Designing a nanobody against Ribonuclease P protein component 4

The nanobody covers a surface of Ribonuclease P protein component 4 made up of a helix rich in positive charge, strands bearing hydrophobic and aromatic side chains, and a loop near the chain's end.

Target sequence: MIHRNQDPKLQQIARERIDILFREAKLNPEYANRYVFLARKIAMKLNVKIPKEYKMRYCHNCYKYFTSKNVSIRTNAKTKAVEYRCKACGHANRYGYAREKV

Starting nanobody: QVQLVESGGGLVQAGGSLRLSCAASGATSSLLAVTWFRQAPGKEREFVAAVFFVIDKTTYLPSVKGRFTISRDNAKNTVYLQMSSLKPEDTAVYYCGGDTGDSDDEDEMTDYWGQGTQVTVSS

Predicted complex (target, then binder):
Amino acid sequence: MIHRNQDPKLQQIARERIDILFREAKLNPEYANRYVFLARKIAMKLNVKIPKEYKMRYCHNCYKYFTSKNVSIRTNAKTKAVEYRCKACGHANRYGYAREKV
Amino acid sequence: QVQLVESGGGLVQAGGSLRLSCAASGATSSLLAVTWFRQAPGKEREFVAAVFFVIDKTTYLPSVKGRFTISRDNAKNTVYLQMSSLKPEDTAVYYCGGDTGDSDDEDEMTDYWGQGTQVTVSS
Repeated sequence: MIHRNQDPKLQQIARERIDILFREAKLNPEYANRYVFLARKIAMKLNVKIPKEYKMRYCHNCYKYFTSKNVSIRTNAKTKAVEYRCKACGHANRYGYAREKV
Repeated sequence: QVQLVESGGGLVQAGGSLRLSCAASGATSSLLAVTWFRQAPGKEREFVAAVFFVIDKTTYLPSVKGRFTISRDNAKNTVYLQMSSLKPEDTAVYYCGGDTGDSDDEDEMTDYWGQGTQVTVSS
């Protein structure tokens, strides 16, 4: 017996729903934060990964969807990372660039 | 797989201008960002500028802000770095990097690298 969070068919449905939610979040700003919440719940329940493309679209602390007005992007040369700073809560998603060329 | 090829480097006098190109090929629809870095001999790699496709934002190293402009031509799958008011300190090999999210470490922003193009600014 396969548990729901290990069932490939249910996991594929979850990925499709996450795709739809992030498409709708882009189109419907008034609902975007709710769609992020729902996508995260689906991902946790079905043990699926939210693609980086979508994870970059929201704050990893308060989960607000980023718009052109609520996020700033800056570099931090000391930590060698780009910071997506949420203006609502002050948290920064960090994306490093210190790793040597592979 | 994405391939990145830099071009447009060369020798230029201080105060001059150059336009670098980062041409992308392969699975280019998967690119989330393109970033320009530079590395001078004996120095660490330095972030220069990035364009983030997901949220349509650009950012710059403070010392080049106002002098360098990053831009994108979607039809040609090419990202440009327009450099003006060049200084000898801008001398370096310039690399473009692409982020596709293919890395196991999602906190890393560059999955693919180009070969580099040399920029030399004489005084």

The target's helix presents Lys52, Lys55 and Met56, its strands Ile73, Val82, Tyr84 and Gly96, and its loop Tyr97 and Arg99. Numbering is sequential along each chain, without an antibody scheme, and every swap is in the binder. All structures and binding changes here are computed predictions, not observations. Each round is compared with the parent sequence, the best design so far.

1. What does F52N+I55V+M109L mean for binding? Prediction: Reduced binding. In the parent sequence, Phe52 and Ile55 of CDR2 rest on target Ile73 and Tyr84, while Met109 of CDR3 meets target Val82, Tyr95 and Tyr97. The variant cannot be placed reliably, but polar asparagine may suit this hydrophobic patch poorly.

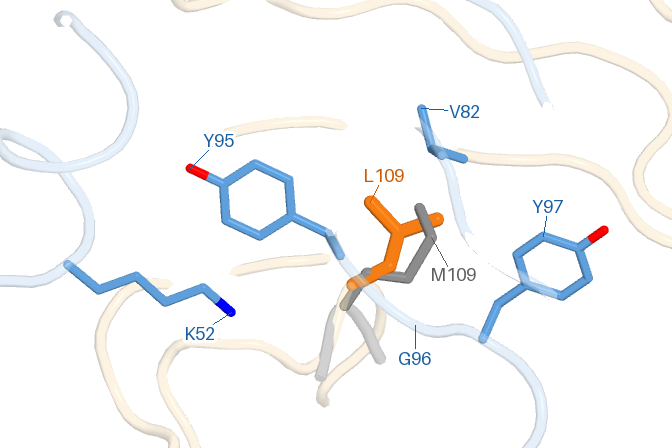
M109L is shown near target Val82, Tyr95 and Tyr97, with the old side chain gray, the new one orange and target residues blue. Only one of the repeated predictions is pictured each time, with dashes for its possible hydrogen bonds; the text goes by what most predictions agree on, which may be fewer bonds.

2. How would L32I+S103Y change engagement with the target? Prediction: It weakens engagement greatly. Binder Leu32 in CDR1 lies against target Lys52, Glu53 and Met56, and binder Ser103 only grazes target Arg99. No dependable structure emerges; isoleucine's branching or tyrosine's bulk might spoil the fit.

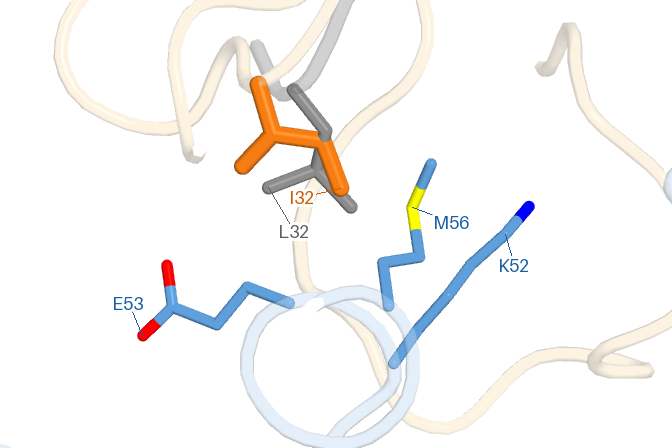
L32I is shown with target Lys52, Glu53 and Met56.

3. Would ordering S103D+D107M give me a better binder? Prediction: No, a worse one. Binder Asp107 in CDR3 forms a backbone hydrogen bond with target Gly96. Methionine could do the same, and the variant's placement is uncertain, so the contacts leave the loss unexplained.

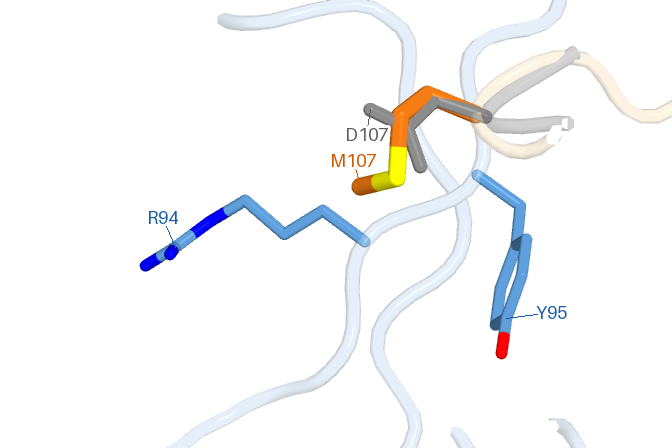
D107M is shown with target Arg94 and Tyr95.

4. After F52L+M109L, does the nanobody bind more or less avidly? Prediction: More avidly, it seems, and both swaps carry forward. Binder Leu52 keeps target Ile73 and Tyr84 but gives up Val82, while binder Leu109 preserves methionine's contacts. Binder Thr59 loses its hydrogen bond to the backbone of target Ile73. The leucines may fit more comfortably, though neither can be credited alone.

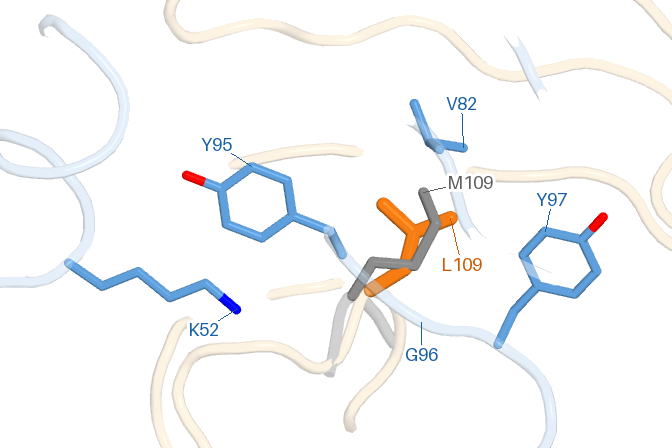
M109L is shown with target Val82, Tyr95, Gly96 and Tyr97.

5. Would leaving L52M+K57L off the panel mean missing a better binder? Prediction: No, binding declines sharply. The parent's Lys57 touches target Ile73 and hydrogen-bonds to the backbone of Ser68, a bond that leucine's side chain cannot make. Without a reliable structure, the more flexible methionine at binder position 52 is also a suspect.

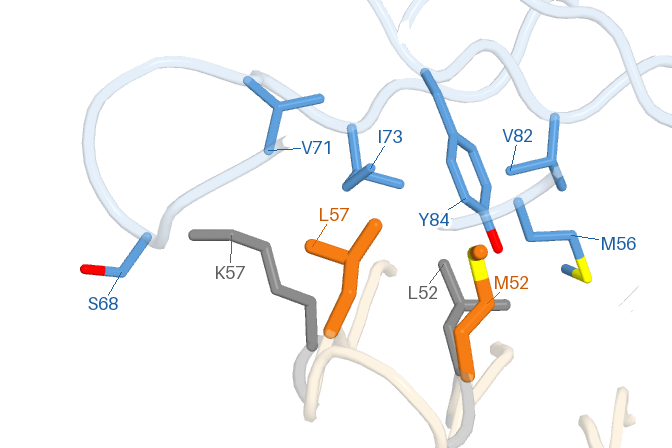
K57L+L52M is laid onto the earlier design's pose, near target Ser68, Ile73 and Tyr84.

6. Does T59I+D105R bind less or more avidly than the parent sequence? Prediction: More avidly, so both swaps are kept. Binder Thr59 touched target Ile73, and isoleucine reaches Val82 too, plausibly covering the hydrophobic strands better. Binder position 105 trades a salt bridge with target Arg99 for a backbone hydrogen bond to target Lys52, a bond that binder Glu106 loses.

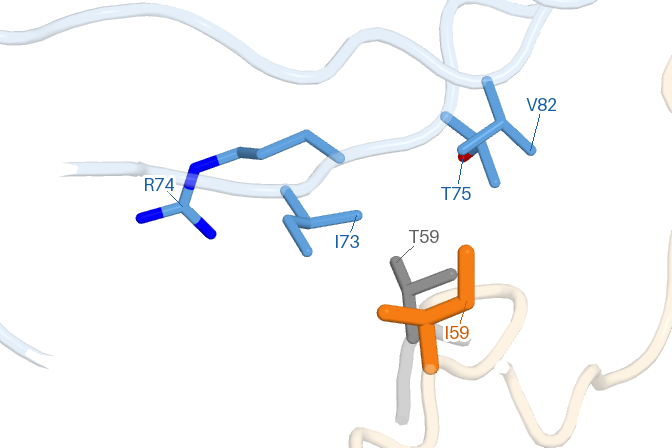
T59I is shown with target Ile73, Thr75 and Val82.

7. What is the binding consequence of I59W+D107N? Prediction: Greatly reduced binding. Tryptophan may be too large for the spot where binder Ile59 meets target Ile73 and Val82. However, the variant has no trustworthy pose, and D107N also removes a charge beside the backbone link to target Gly96.

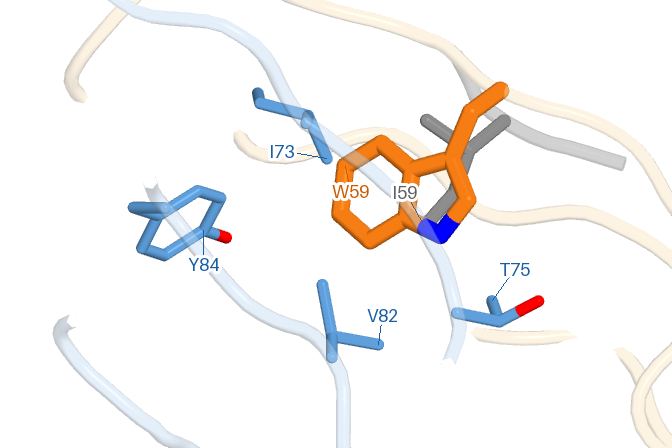
I59W is shown with target Ile73, Thr75, Val82 and Tyr84.

8. How would L32F+R105A alter engagement? Prediction: It weakens engagement severely. Binder Leu32 sits against the target helix, and binder Arg105 has a backbone hydrogen bond to target Lys52. The new contacts are uncertain, but a rigid aromatic ring might crowd the helix.

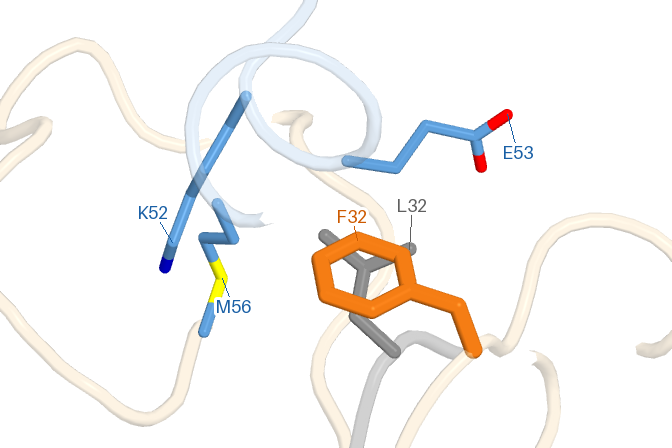
L32F is shown with target Lys52, Glu53 and Met56.

9. Would ordering R105N+E106D+L109V give me a better binder than I have now? Prediction: No, a far worse one. Binder Asp106 keeps the salt bridge to target Lys55 and adds one to Lys49, and binder Val109 retains leucine's partners. Yet binder Asn105 loses the bond to target Lys52, and binder Glu108 its salt bridge to target Arg99. Those losses, or looser filling by valine, may outweigh the gains.

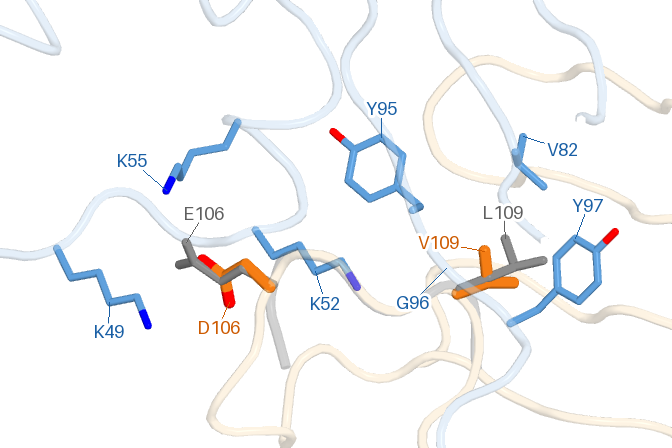
L109V+E106D is shown with target Lys49, Lys55, Val82 and Tyr97.

10. After E106P+L109M, is binding more or less avid? Prediction: Less avid, it seems. Binder Pro106 makes a backbone hydrogen bond to target Lys52 but forfeits the salt bridge to Lys55, a plausible cost. Binder Met109 keeps leucine's contacts. Elsewhere, binder Leu32 leaves target Met56, and binder Arg105 approaches the similarly charged target Arg99.

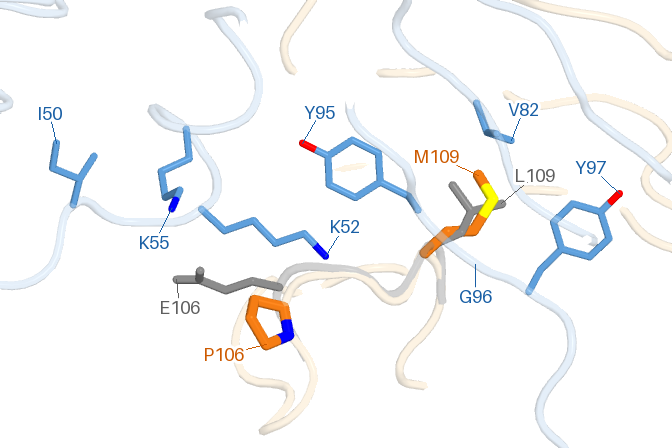
L109M+E106P is shown with target Lys52, Lys55, Val82 and Tyr97.

11. Would leaving L52D+D107N off the panel mean missing a better binder? Prediction: No, binding falls steeply. Binder Asp52 gains a salt bridge to target Arg57 and a hydrogen bond to Tyr84 but abandons Ile73. Binder Asn107 keeps its backbone bond, while binder Leu32 slips off target Lys52 and Met56. The new polar bonds may not repay the cost of burying a charge.

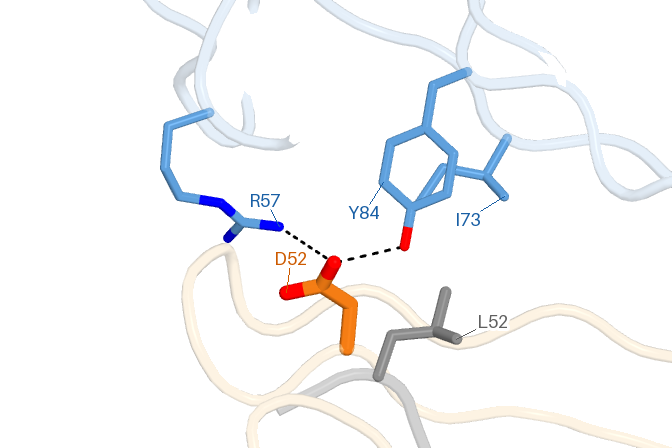
L52D is shown with target Arg57, Ile73 and Tyr84.

12. Does I55G+G101D+E106W bind less or more avidly than the parent sequence? Prediction: Far less avidly. Glycine removes the binder side chain covering target Ile73 and Tyr84, and tryptophan cannot form a salt bridge with target Lys55. G101D alters a residue that only brushes target Lys52. Any of these might matter, since the variant cannot be placed with confidence.

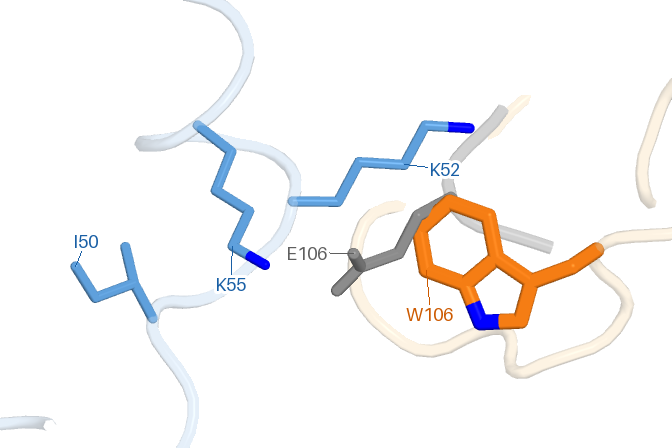
E106W is laid onto the earlier design's pose, near target Ile50, Lys52 and Lys55.

13. What does I55V+E108G+T110V mean for binding? Prediction: Enhanced binding, and all three swaps join the parent sequence. Binder Val55 still meets target Ile73 and Tyr84. Binder Gly108 keeps the backbone bond to target Lys52 but loses the salt bridge to Arg99, and binder position 110 still just skims target Gly96. Binder Arg105 loses its bond to target Lys52. These contacts do not explain the gain.

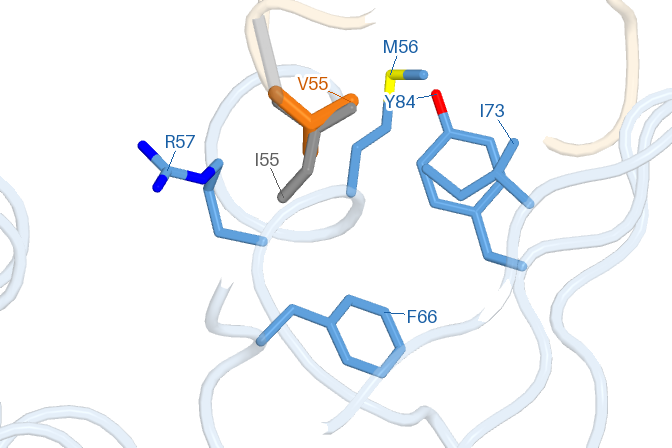
I55V is shown with target Phe66, Ile73 and Tyr84.

14. How would L32I+L52V+D111Y change engagement? Prediction: It weakens engagement greatly. Binder Leu32 lies on the target helix and binder Leu52 on the strands, whereas binder Asp111 has no lasting contact. No reliable complex results. Side chains that branch next to the backbone may be poor substitutes for these leucines.

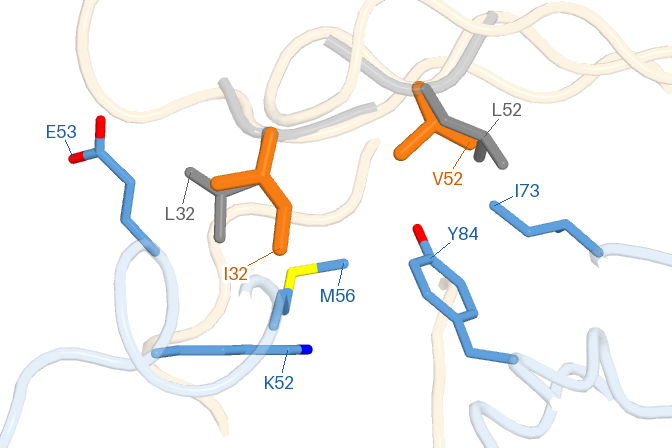
L32I+L52V is laid onto the earlier design's pose, near target Met56, Ile73 and Tyr84.

15. Would ordering I59T+E106Y+L109F give me a better binder? Prediction: No, a much worse one. Binder Thr59 no longer reaches target Val82, and binder Tyr106 leans on target Lys52 instead of pairing with Lys55. Binder Phe109 keeps leucine's partners. The lost contacts are plausible causes, though the ring's bulk could contribute.

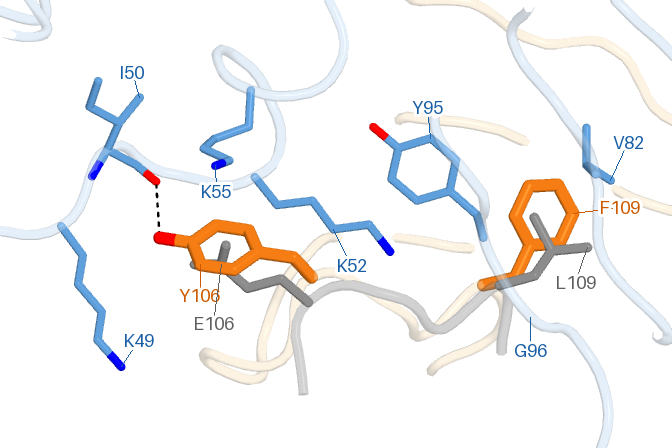
L109F+E106Y is shown with target Lys52, Lys55, Val82 and Tyr95.

16. After L52N+R105D+G108E, does the nanobody bind more or less avidly? Prediction: Less avidly, it seems. Binder Asp105 ends a like-charge encounter with target Arg99, which binder Glu108 now touches. However, binder Asn52 exchanges hydrophobic contact for a hydrogen bond to target Tyr84. Binder Val55 also leaves target Ile73 and Tyr84, and binder Ile59 leaves target Val82, suggesting that strand coverage matters more here.

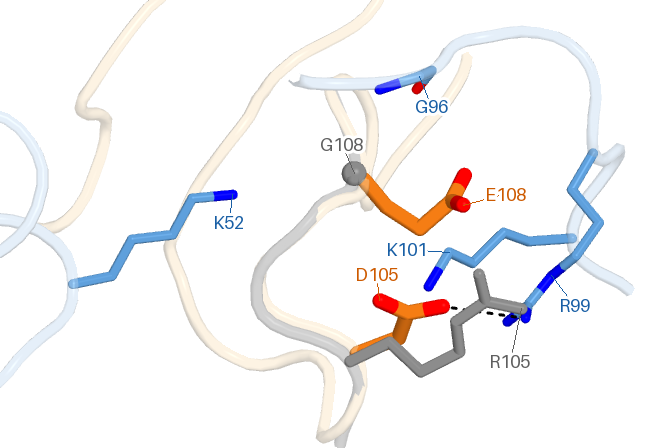
G108E+R105D is shown with target Lys52, Gly96, Arg99 and Lys101.

The best design comes from round 13 and is predicted to bind far better than the start. It carries F52L+I55V+T59I+D105R+E108G+M109L+T110V.

Final sequence: QVQLVESGGGLVQAGGSLRLSCAASGATSSLLAVTWFRQAPGKEREFVAAVLFVVDKTIYLPSVKGRFTISRDNAKNTVYLQMSSLKPEDTAVYYCGGDTGDSDREDGLVDYWGQGTQVTVSS

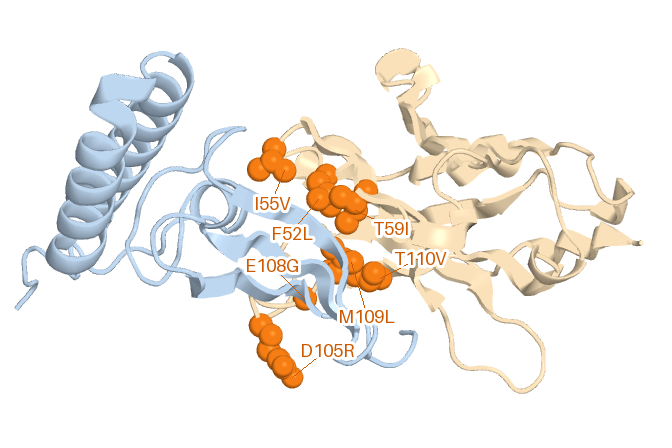
The final complex is shown with the target pale blue, the binder pale orange and side chains that differ from the start as orange spheres.

Against this target, the predictions favor moderately sized aliphatic side chains over the strands: binder Leu52, Val55 and Ile59 on the patch formed by target Ile73, Val82 and Tyr84, and binder Leu109 on target Val82, Tyr95 and Tyr97. At the helix, they favor binder Leu32 for packing and an acidic Glu106 opposite target Lys55. Binder positions 107 to 109 supply backbone hydrogen bonds to target Gly96 and Lys52. The binder's aromatic Phe37, Phe47 and Trp113, its Val54, and its salt-bridging Glu44 and Asp99 also support the modelled interface but are never varied.

The predictions disfavor variants with polar residues at binder position 52, tryptophan at 59, glycine at 55, isoleucine or phenylalanine at 32, valine or phenylalanine at 109, or replacements for Glu106 or Asp107. Because the swaps always come in groups, each single-position preference remains an inference.